Mutating a minibinder against a Streptomyces PKD domain-containing protein

A tryptophan, with its broad indole ring, stood out on a strand of the target, a PKD domain-containing protein from Streptomyces. The binder set against this surface was a minibinder of 91 residues.

Target sequence: TVRAGRPPAGEEPTASFTVFCMQDVCDFDARRSSDPDGDIASYAWDFGDGTGGSGATVSHRYPAAQQNYTVRLTVTDTAGHTGTATRTLQCWNLGTSAFCFPR

Starting binder sequence: DLLQDMKQFFEVVKREKPEVKTVLIKIYDSDGNLYSEKTLDIDDLVDEGLKFIRDAYLELLGEPGSTMTIEVIFYDKDGNVVLRNKVTEEN

A model of the two together, with the target as the first chain:
Amino acid sequence: TVRAGRPPAGEEPTASFTVFCMQDVCDFDARRSSDPDGDIASYAWDFGDGTGGSGATVSHRYPAAQQNYTVRLTVTDTAGHTGTATRTLQCWNLGTSAFCFPR
Amino acid sequence: DLLQDMKQFFEVVKREKPEVKTVLIKIYDSDGNLYSEKTLDIDDLVDEGLKFIRDAYLELLGEPGSTMTIEVIFYDKDGNVVLRNKVTEEN
Repeated sequence: TVRAGRPPAGEEPTASFTVFCMQDVCDFDARRSSDPDGDIASYAWDFGDGTGGSGATVSHRYPAAQQNYTVRLTVTDTAGHTGTATRTLQCWNLGTSAFCFPR
Repeated sequence: DLLQDMKQFFEVVKREKPEVKTVLIKIYDSDGNLYSEKTLDIDDLVDEGLKFIRDAYLELLGEPGSTMTIEVIFYDKDGNVVLRNKVTEEN
């Protein structure tokens, strides 16, 4: 079925984020993300440890383990196009908590 | 910055793990071979340990794509492992 008003293929939004960690709590800020054709409708996070989050800014505590995590941000614009960005966190084990730093 | 991150980690270990008395730092090259190692008293870790790592960094990470791996092992007074951590850095 032909749907009237289906937009042509547009440009994907650009996902971008910064990370700051204080030991095992990392703050993520995606407000640098942009869309050339409109506003960003949603921000979705995969923290790489089996958990996720949402929103332009988010805070997350990592497990007490030595492990590398791939953090993925997916942004979705109002037309439904997506963009992604990733960053590796290296976390070291302090026994009862972790010490994480972005790479 | 790896060295700044390691400095902060070392300071936290000193503060929060008073049972730690000695530290072994092992440096591995891109081929996985042991390049150098050093055992330090915990009180010398921040100054001498970071210098040791920095000197290895400068020697091993001169070419694009080269890597080094740093393993840091923390021991109590009886020689038991308290913590063990490993990181790989790439140029």

All structures and binding effects here were computed rather than measured, and they could be mistaken.

That tryptophan was W92, accompanied by F99 and F101, also strand residues, and L94 in a loop. In the starting design, the binder's first helix laid D5, M6, Q8, F9 and V12 across this patch, and the following loop hydrogen bonded to the L94 backbone through K17. The binder's fourth strand contributed L83, N85, K86, V87 and E89. Each design was made from and compared with the best one so far, called the reference. All mutations were in the binder.

1. Following V to Y at position 12, the predicted affinity for the target decreased relative to the starting design. The valine had rested against target L94 and F99, whereas the tyrosine design could not be placed reliably on the target. A large ring may not have fitted where a small branched side chain had, and the starting design remained the reference.

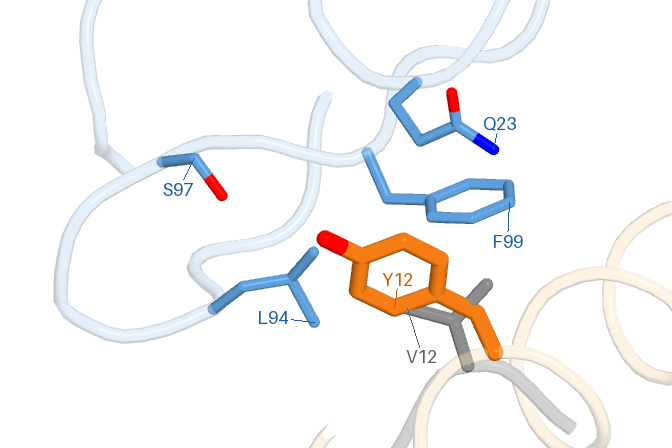
V to Y at position 12, with the old side chain in gray, the new one in orange, and target Q23, L94, S97 and F99 in blue. Throughout, dashed lines are the polar contacts of just the one model drawn; the text counts only contacts that most of the models share.

2. Introducing D to F at position 5, F to K at position 9, R to S at position 84 and V to W at position 87 lowered the predicted affinity. Binder D5 had touched target F101, F9 had lain against W92, L94 and F99, R84 had grazed Q66, and V87 had met Q90 and W92. No dependable binding mode emerged afterward, and the set was dropped. Putting a charged lysine into a hydrophobic patch was a plausible cause, but no design tested it alone.

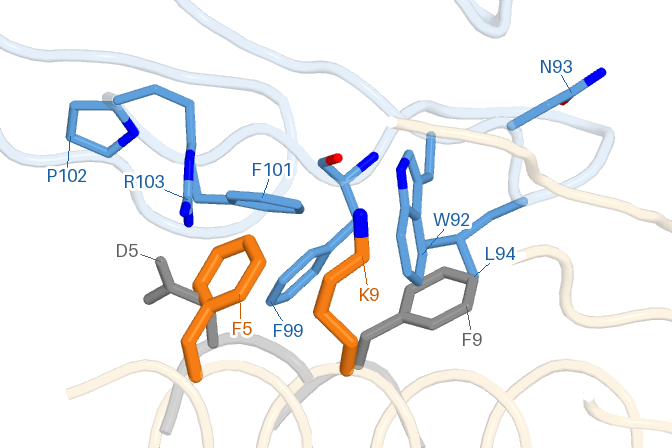
F to K at position 9 and D to F at position 5, laid onto the earlier pose beside target W92, L94, F99 and F101.

3. The binder bearing D to V at position 5 was predicted to engage the target far more tightly than the reference did. The aspartate had contacted target F101, and the valine reached W92 as well. Elsewhere, binder L2 settled against W92, E16 hydrogen bonded to target Q23 and N85 packed against target N93, while Q8 left F99. A nonpolar side chain probably spared the helix the cost of stripping water from a carboxylate beside aromatic rings. This design became the reference.

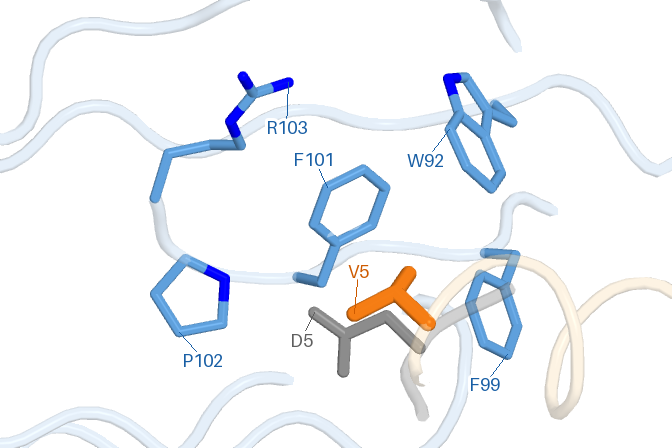
D to V at position 5, with target W92, F99 and F101.

4. Binding was modelled for N to T at position 85, K to Q at position 86, V to Q at position 87 and T to M at position 88, which together hurt it badly. On the fourth strand, N85 had fitted against target Q66, W92 and N93 and hydrogen bonded to the N93 backbone, but threonine only brushed Q66 and W92. Binder Q86 kept the backbone bond to Q66, Q87 added hydrogen bonds to target Q90 and W92, M88 found no lasting partner, and L2 came away from W92. The new bonds apparently did not offset the losses, and none of the mutations was kept.

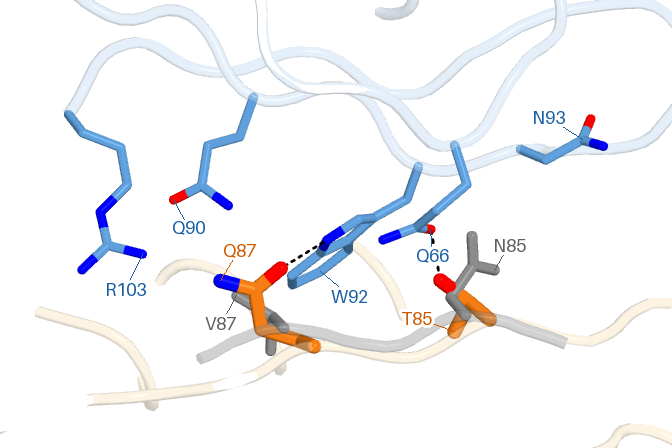
V to Q at position 87 and N to T at position 85, with target Q66, Q90, W92 and N93.

5. After V to F at position 5, M to I at position 6, E to Y at position 16 and K to M at position 17, computed affinity fell below that of the reference. Binder F5 spread across target W92, F99 and F101, I6 stayed on W92, and packing elsewhere was both gained and lost. However, position 16 no longer hydrogen bonded to target Q23, nor position 17 to the L94 backbone. Extra hydrophobic contact may have been a poor exchange for those bonds. The reference stood.

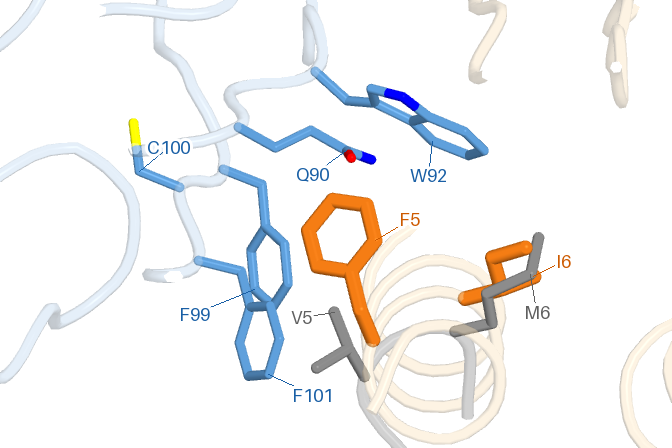
V to F at position 5 and M to I at position 6, with target W92, F99 and F101.

6. Introducing N to Y at position 85 sharply lowered the predicted affinity. The asparagine had nestled among target Q66, W92 and N93, bonding to the N93 backbone, and with tyrosine the binder's placement became uncertain. A compact amide can approach a main chain closely, and the much larger phenol probably could not do the same here. The asparagine was retained.

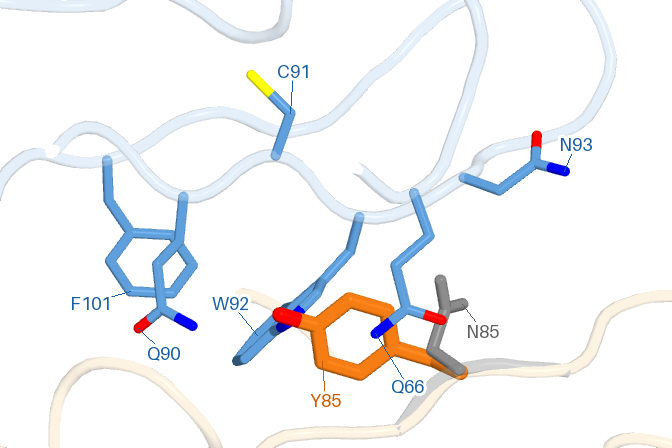
N to Y at position 85, superimposed on the earlier pose with target Q66, W92 and N93.

7. With L to M at position 83, the binder was expected to hold the target more tightly than the reference did. The leucine, on the fourth strand, had contacted only target L94, whereas methionine lay along N93, L94 and G95. Binder K17 also gained packing against L94. The longer, unbranched side chain seemed better able to follow this stretch of the target, and the mutation was carried forward.

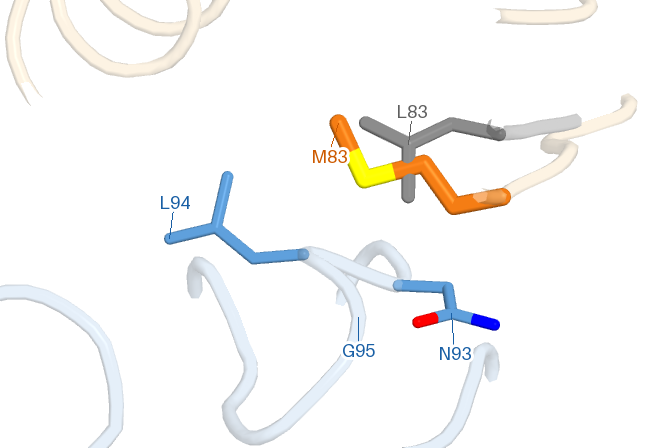
L to M at position 83, with target N93, L94 and G95.

8. Binding was evaluated for E to R at position 16, which was predicted to hurt it. Like the glutamate at this helix position, arginine hydrogen bonded to target Q23, and it also packed against that residue. The contacts did not explain the decline, and the reference kept its glutamate.

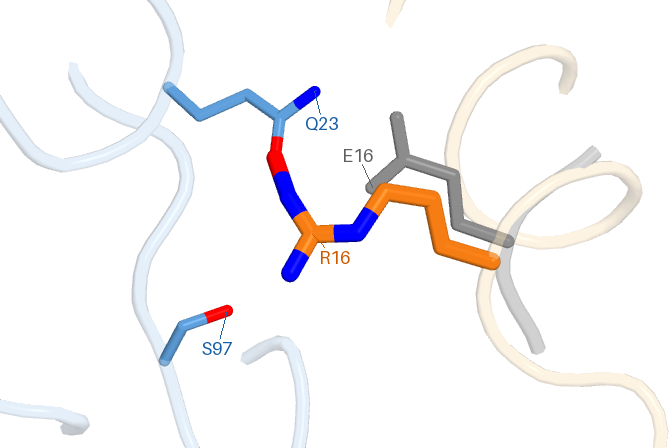
E to R at position 16, with target Q23 and S97.

9. Following V to T at position 20, predicted affinity dropped far below that of the reference. Neither side chain at this loop position made steady contact with the target, yet binder K17 lost its packing against target L94, and M83 lost G95. The effect was presumably indirect, with a hydroxyl in place of a methyl unsettling the binder's own packing. The valine stayed.

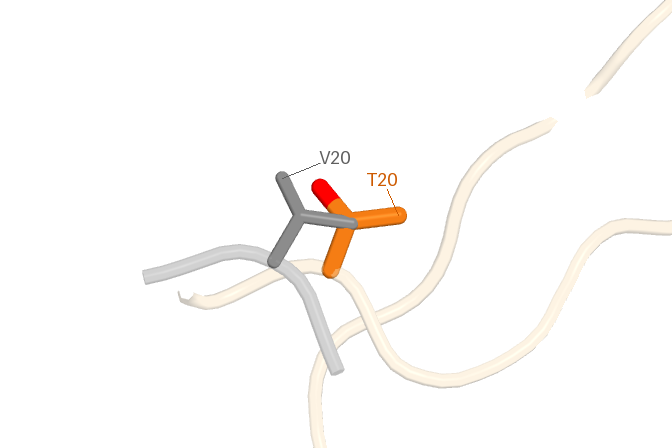
V to T at position 20, with no target residue near enough to be drawn.

10. Introducing N to Y at position 85, now into the reference carrying M83, greatly reduced the computed affinity. Where asparagine had supplied close packing and the bond to the target's N93 backbone, tyrosine again left no trustworthy model of the complex. The nearby methionine had apparently made no room for a ring, and the mutation was discarded.

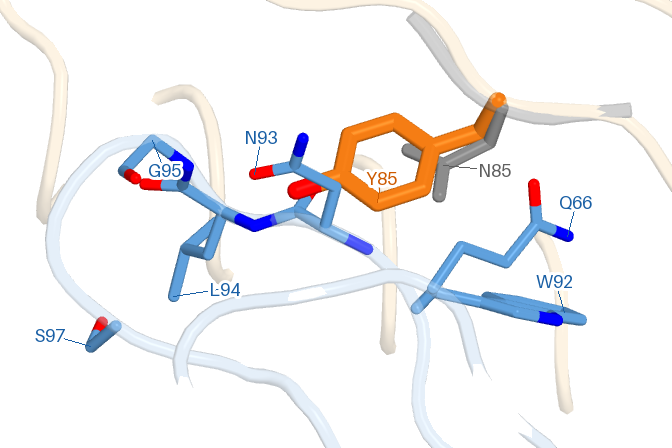
N to Y at position 85, laid onto the earlier pose with target Q66, W92, N93 and L94.

11. The binder bearing L to M at position 2, M to F at position 6, E to R at position 16 and K to H at position 17 was predicted to engage the target more tightly than the reference did. Binder L2 had touched only target W92, while M2 extended to F101 and R103 too. F6 kept the contact with W92, now ring against ring, and R16 kept the bond to Q23. H17 preserved the bond to the L94 backbone without the lysine's packing, and M83 slipped off G95. Because arginine alone had been unfavorable in design 8, the gain probably arose among the other mutations, though none was isolated. All four entered the new reference.

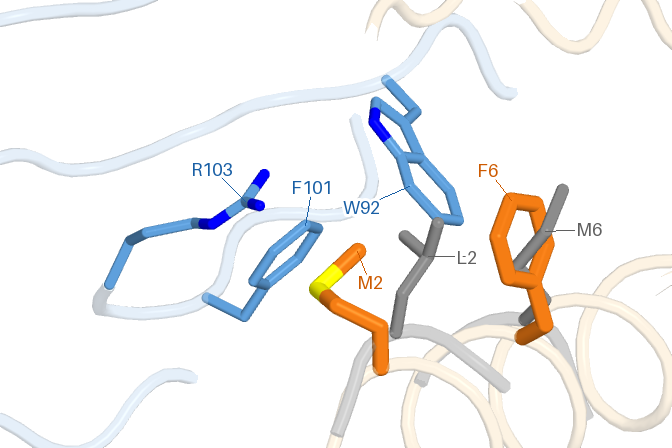
L to M at position 2 and M to F at position 6, with target W92, F101 and R103.

12. Binding was computed for F to W at position 9, R to H at position 15, R to I at position 16 and K to R at position 86, which together weakened it severely. Binder W9 remained on target W92 and F99 and added a hydrogen bond to the N93 backbone, and R86 kept the backbone bond to Q66. But the helix let go of target Q23: I16 traded that hydrogen bond for packing against L94, H15 lost a glancing contact, and V12 no longer reached it. Either this loss or the bulk of the tryptophan could have been responsible. The reference was unchanged.

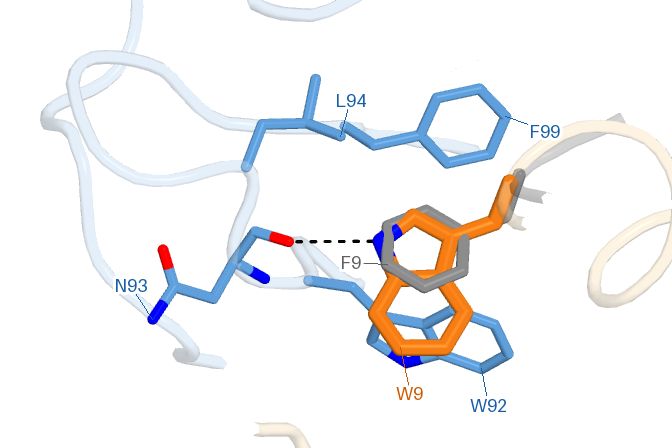
F to W at position 9, with target W92, N93, L94 and F99.

13. After V to S at position 5, the expected affinity decreased steeply. Serine still touched target W92 and F101, while binder M2 lost F101 and F9 gained target L94. Taken with the earlier aspartate, this suggested that the aromatic rings needed a nonpolar surface against them, which a small hydroxyl side chain could hardly provide. Valine was kept.

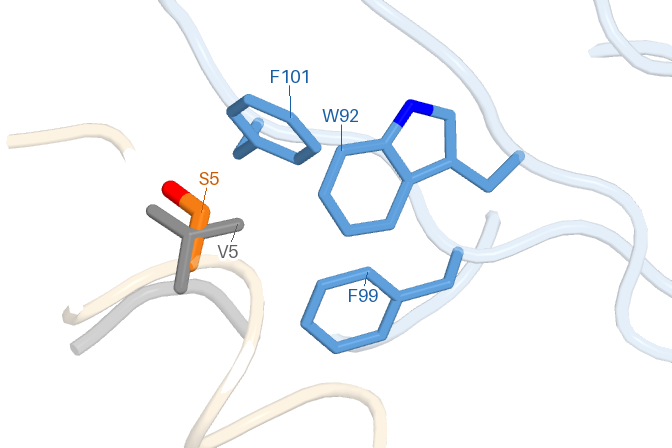
V to S at position 5, with target W92, F99 and F101.

14. Introducing V to I at position 5 left the predicted affinity about the same. Isoleucine met target W92 and F101 just as valine had. The site seemed to accept a slightly larger branched hydrocarbon without rewarding it, and the valine design remained the reference.

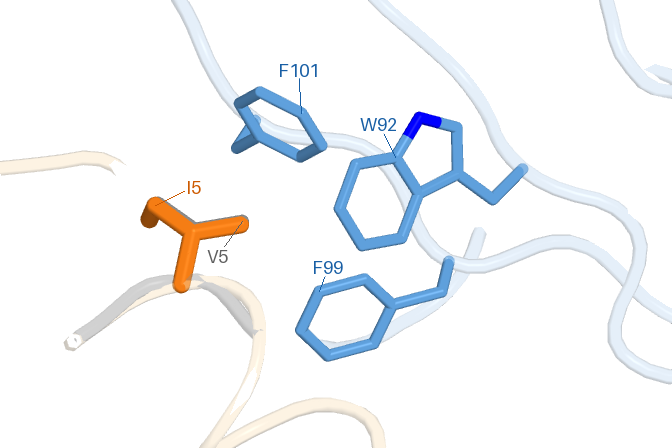
V to I at position 5, with target W92, F99 and F101.

15. Bearing V to Y at position 12, the current binder was modelled as engaging the target far less tightly than the reference did. Tyrosine retained the valine's contacts with target Q23, L94 and F99, but its neighbors suffered. Binder R16 lost its bond to Q23, H17 its bond to the L94 backbone, and M83 its packing against N93. The ring may have wedged this end of the interface open, consistent with design 1, and it was not adopted.

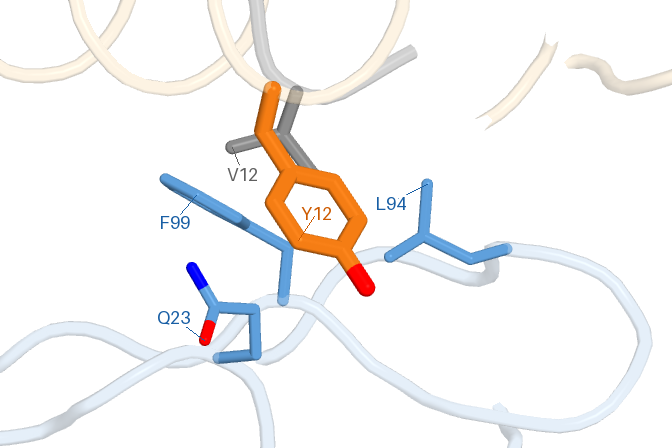
V to Y at position 12, with target Q23, L94 and F99.

16. Binding was evaluated for M to I at position 2, R to K at position 16, N to F at position 85 and E to Y at position 89, which were predicted to hurt it greatly. In the reference, these positions had covered target W92 and F101, bonded to Q23 and the N93 backbone, and formed a salt bridge with R103. The mutant had no reliable placement from which to read new contacts. A ring at position 85 recalled designs 6 and 10, but its share of the loss could not be separated, and the set was dropped.

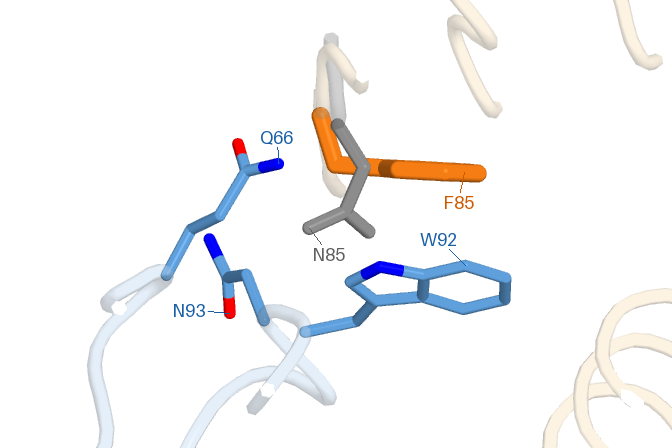
N to F at position 85, superimposed on the earlier pose with target Q66, W92 and N93.

The best binder overall was design 11. It carried L to M at position 2, D to V at position 5, M to F at position 6, E to R at position 16, K to H at position 17 and L to M at position 83. It was predicted to bind far better than the starting design, and its interface was modelled with confidence.

Final binder sequence: DMLQVFKQFFEVVKRRHPEVKTVLIKIYDSDGNLYSEKTLDIDDLVDEGLKFIRDAYLELLGEPGSTMTIEVIFYDKDGNVVMRNKVTEEN

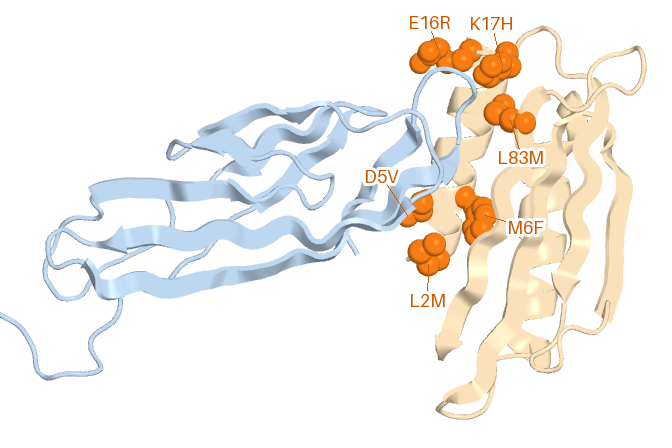
The whole final complex, with the target in pale blue, the binder in pale orange, and side chains that differ from the start as orange spheres.

The predictions favored a hydrophobic helix face over target W92, L94, F99 and F101, made of binder M2, V5, F6, F9 and V12. Position 5 did best with valine or isoleucine, and position 12 with valine rather than tyrosine. Support for methionine at 2 and phenylalanine at 6 and 9 came only from combined mutations. On the binder's strand, a flexible methionine was preferred at 83 and a compact asparagine at 85, with V87 resting on W92.

Around that core, the favored design kept polar links from binder position 16 to target Q23, from 17 to the L94 backbone, from 85 to the N93 backbone, from the backbone of 86 to Q66, and from E89 to R103. The predictions argued against polar or charged residues at 5, bulky rings at 12 or 85, and threonine at 20, even though that position lay off the interface. They also cautioned against adding contacts at the expense of existing hydrogen bonds.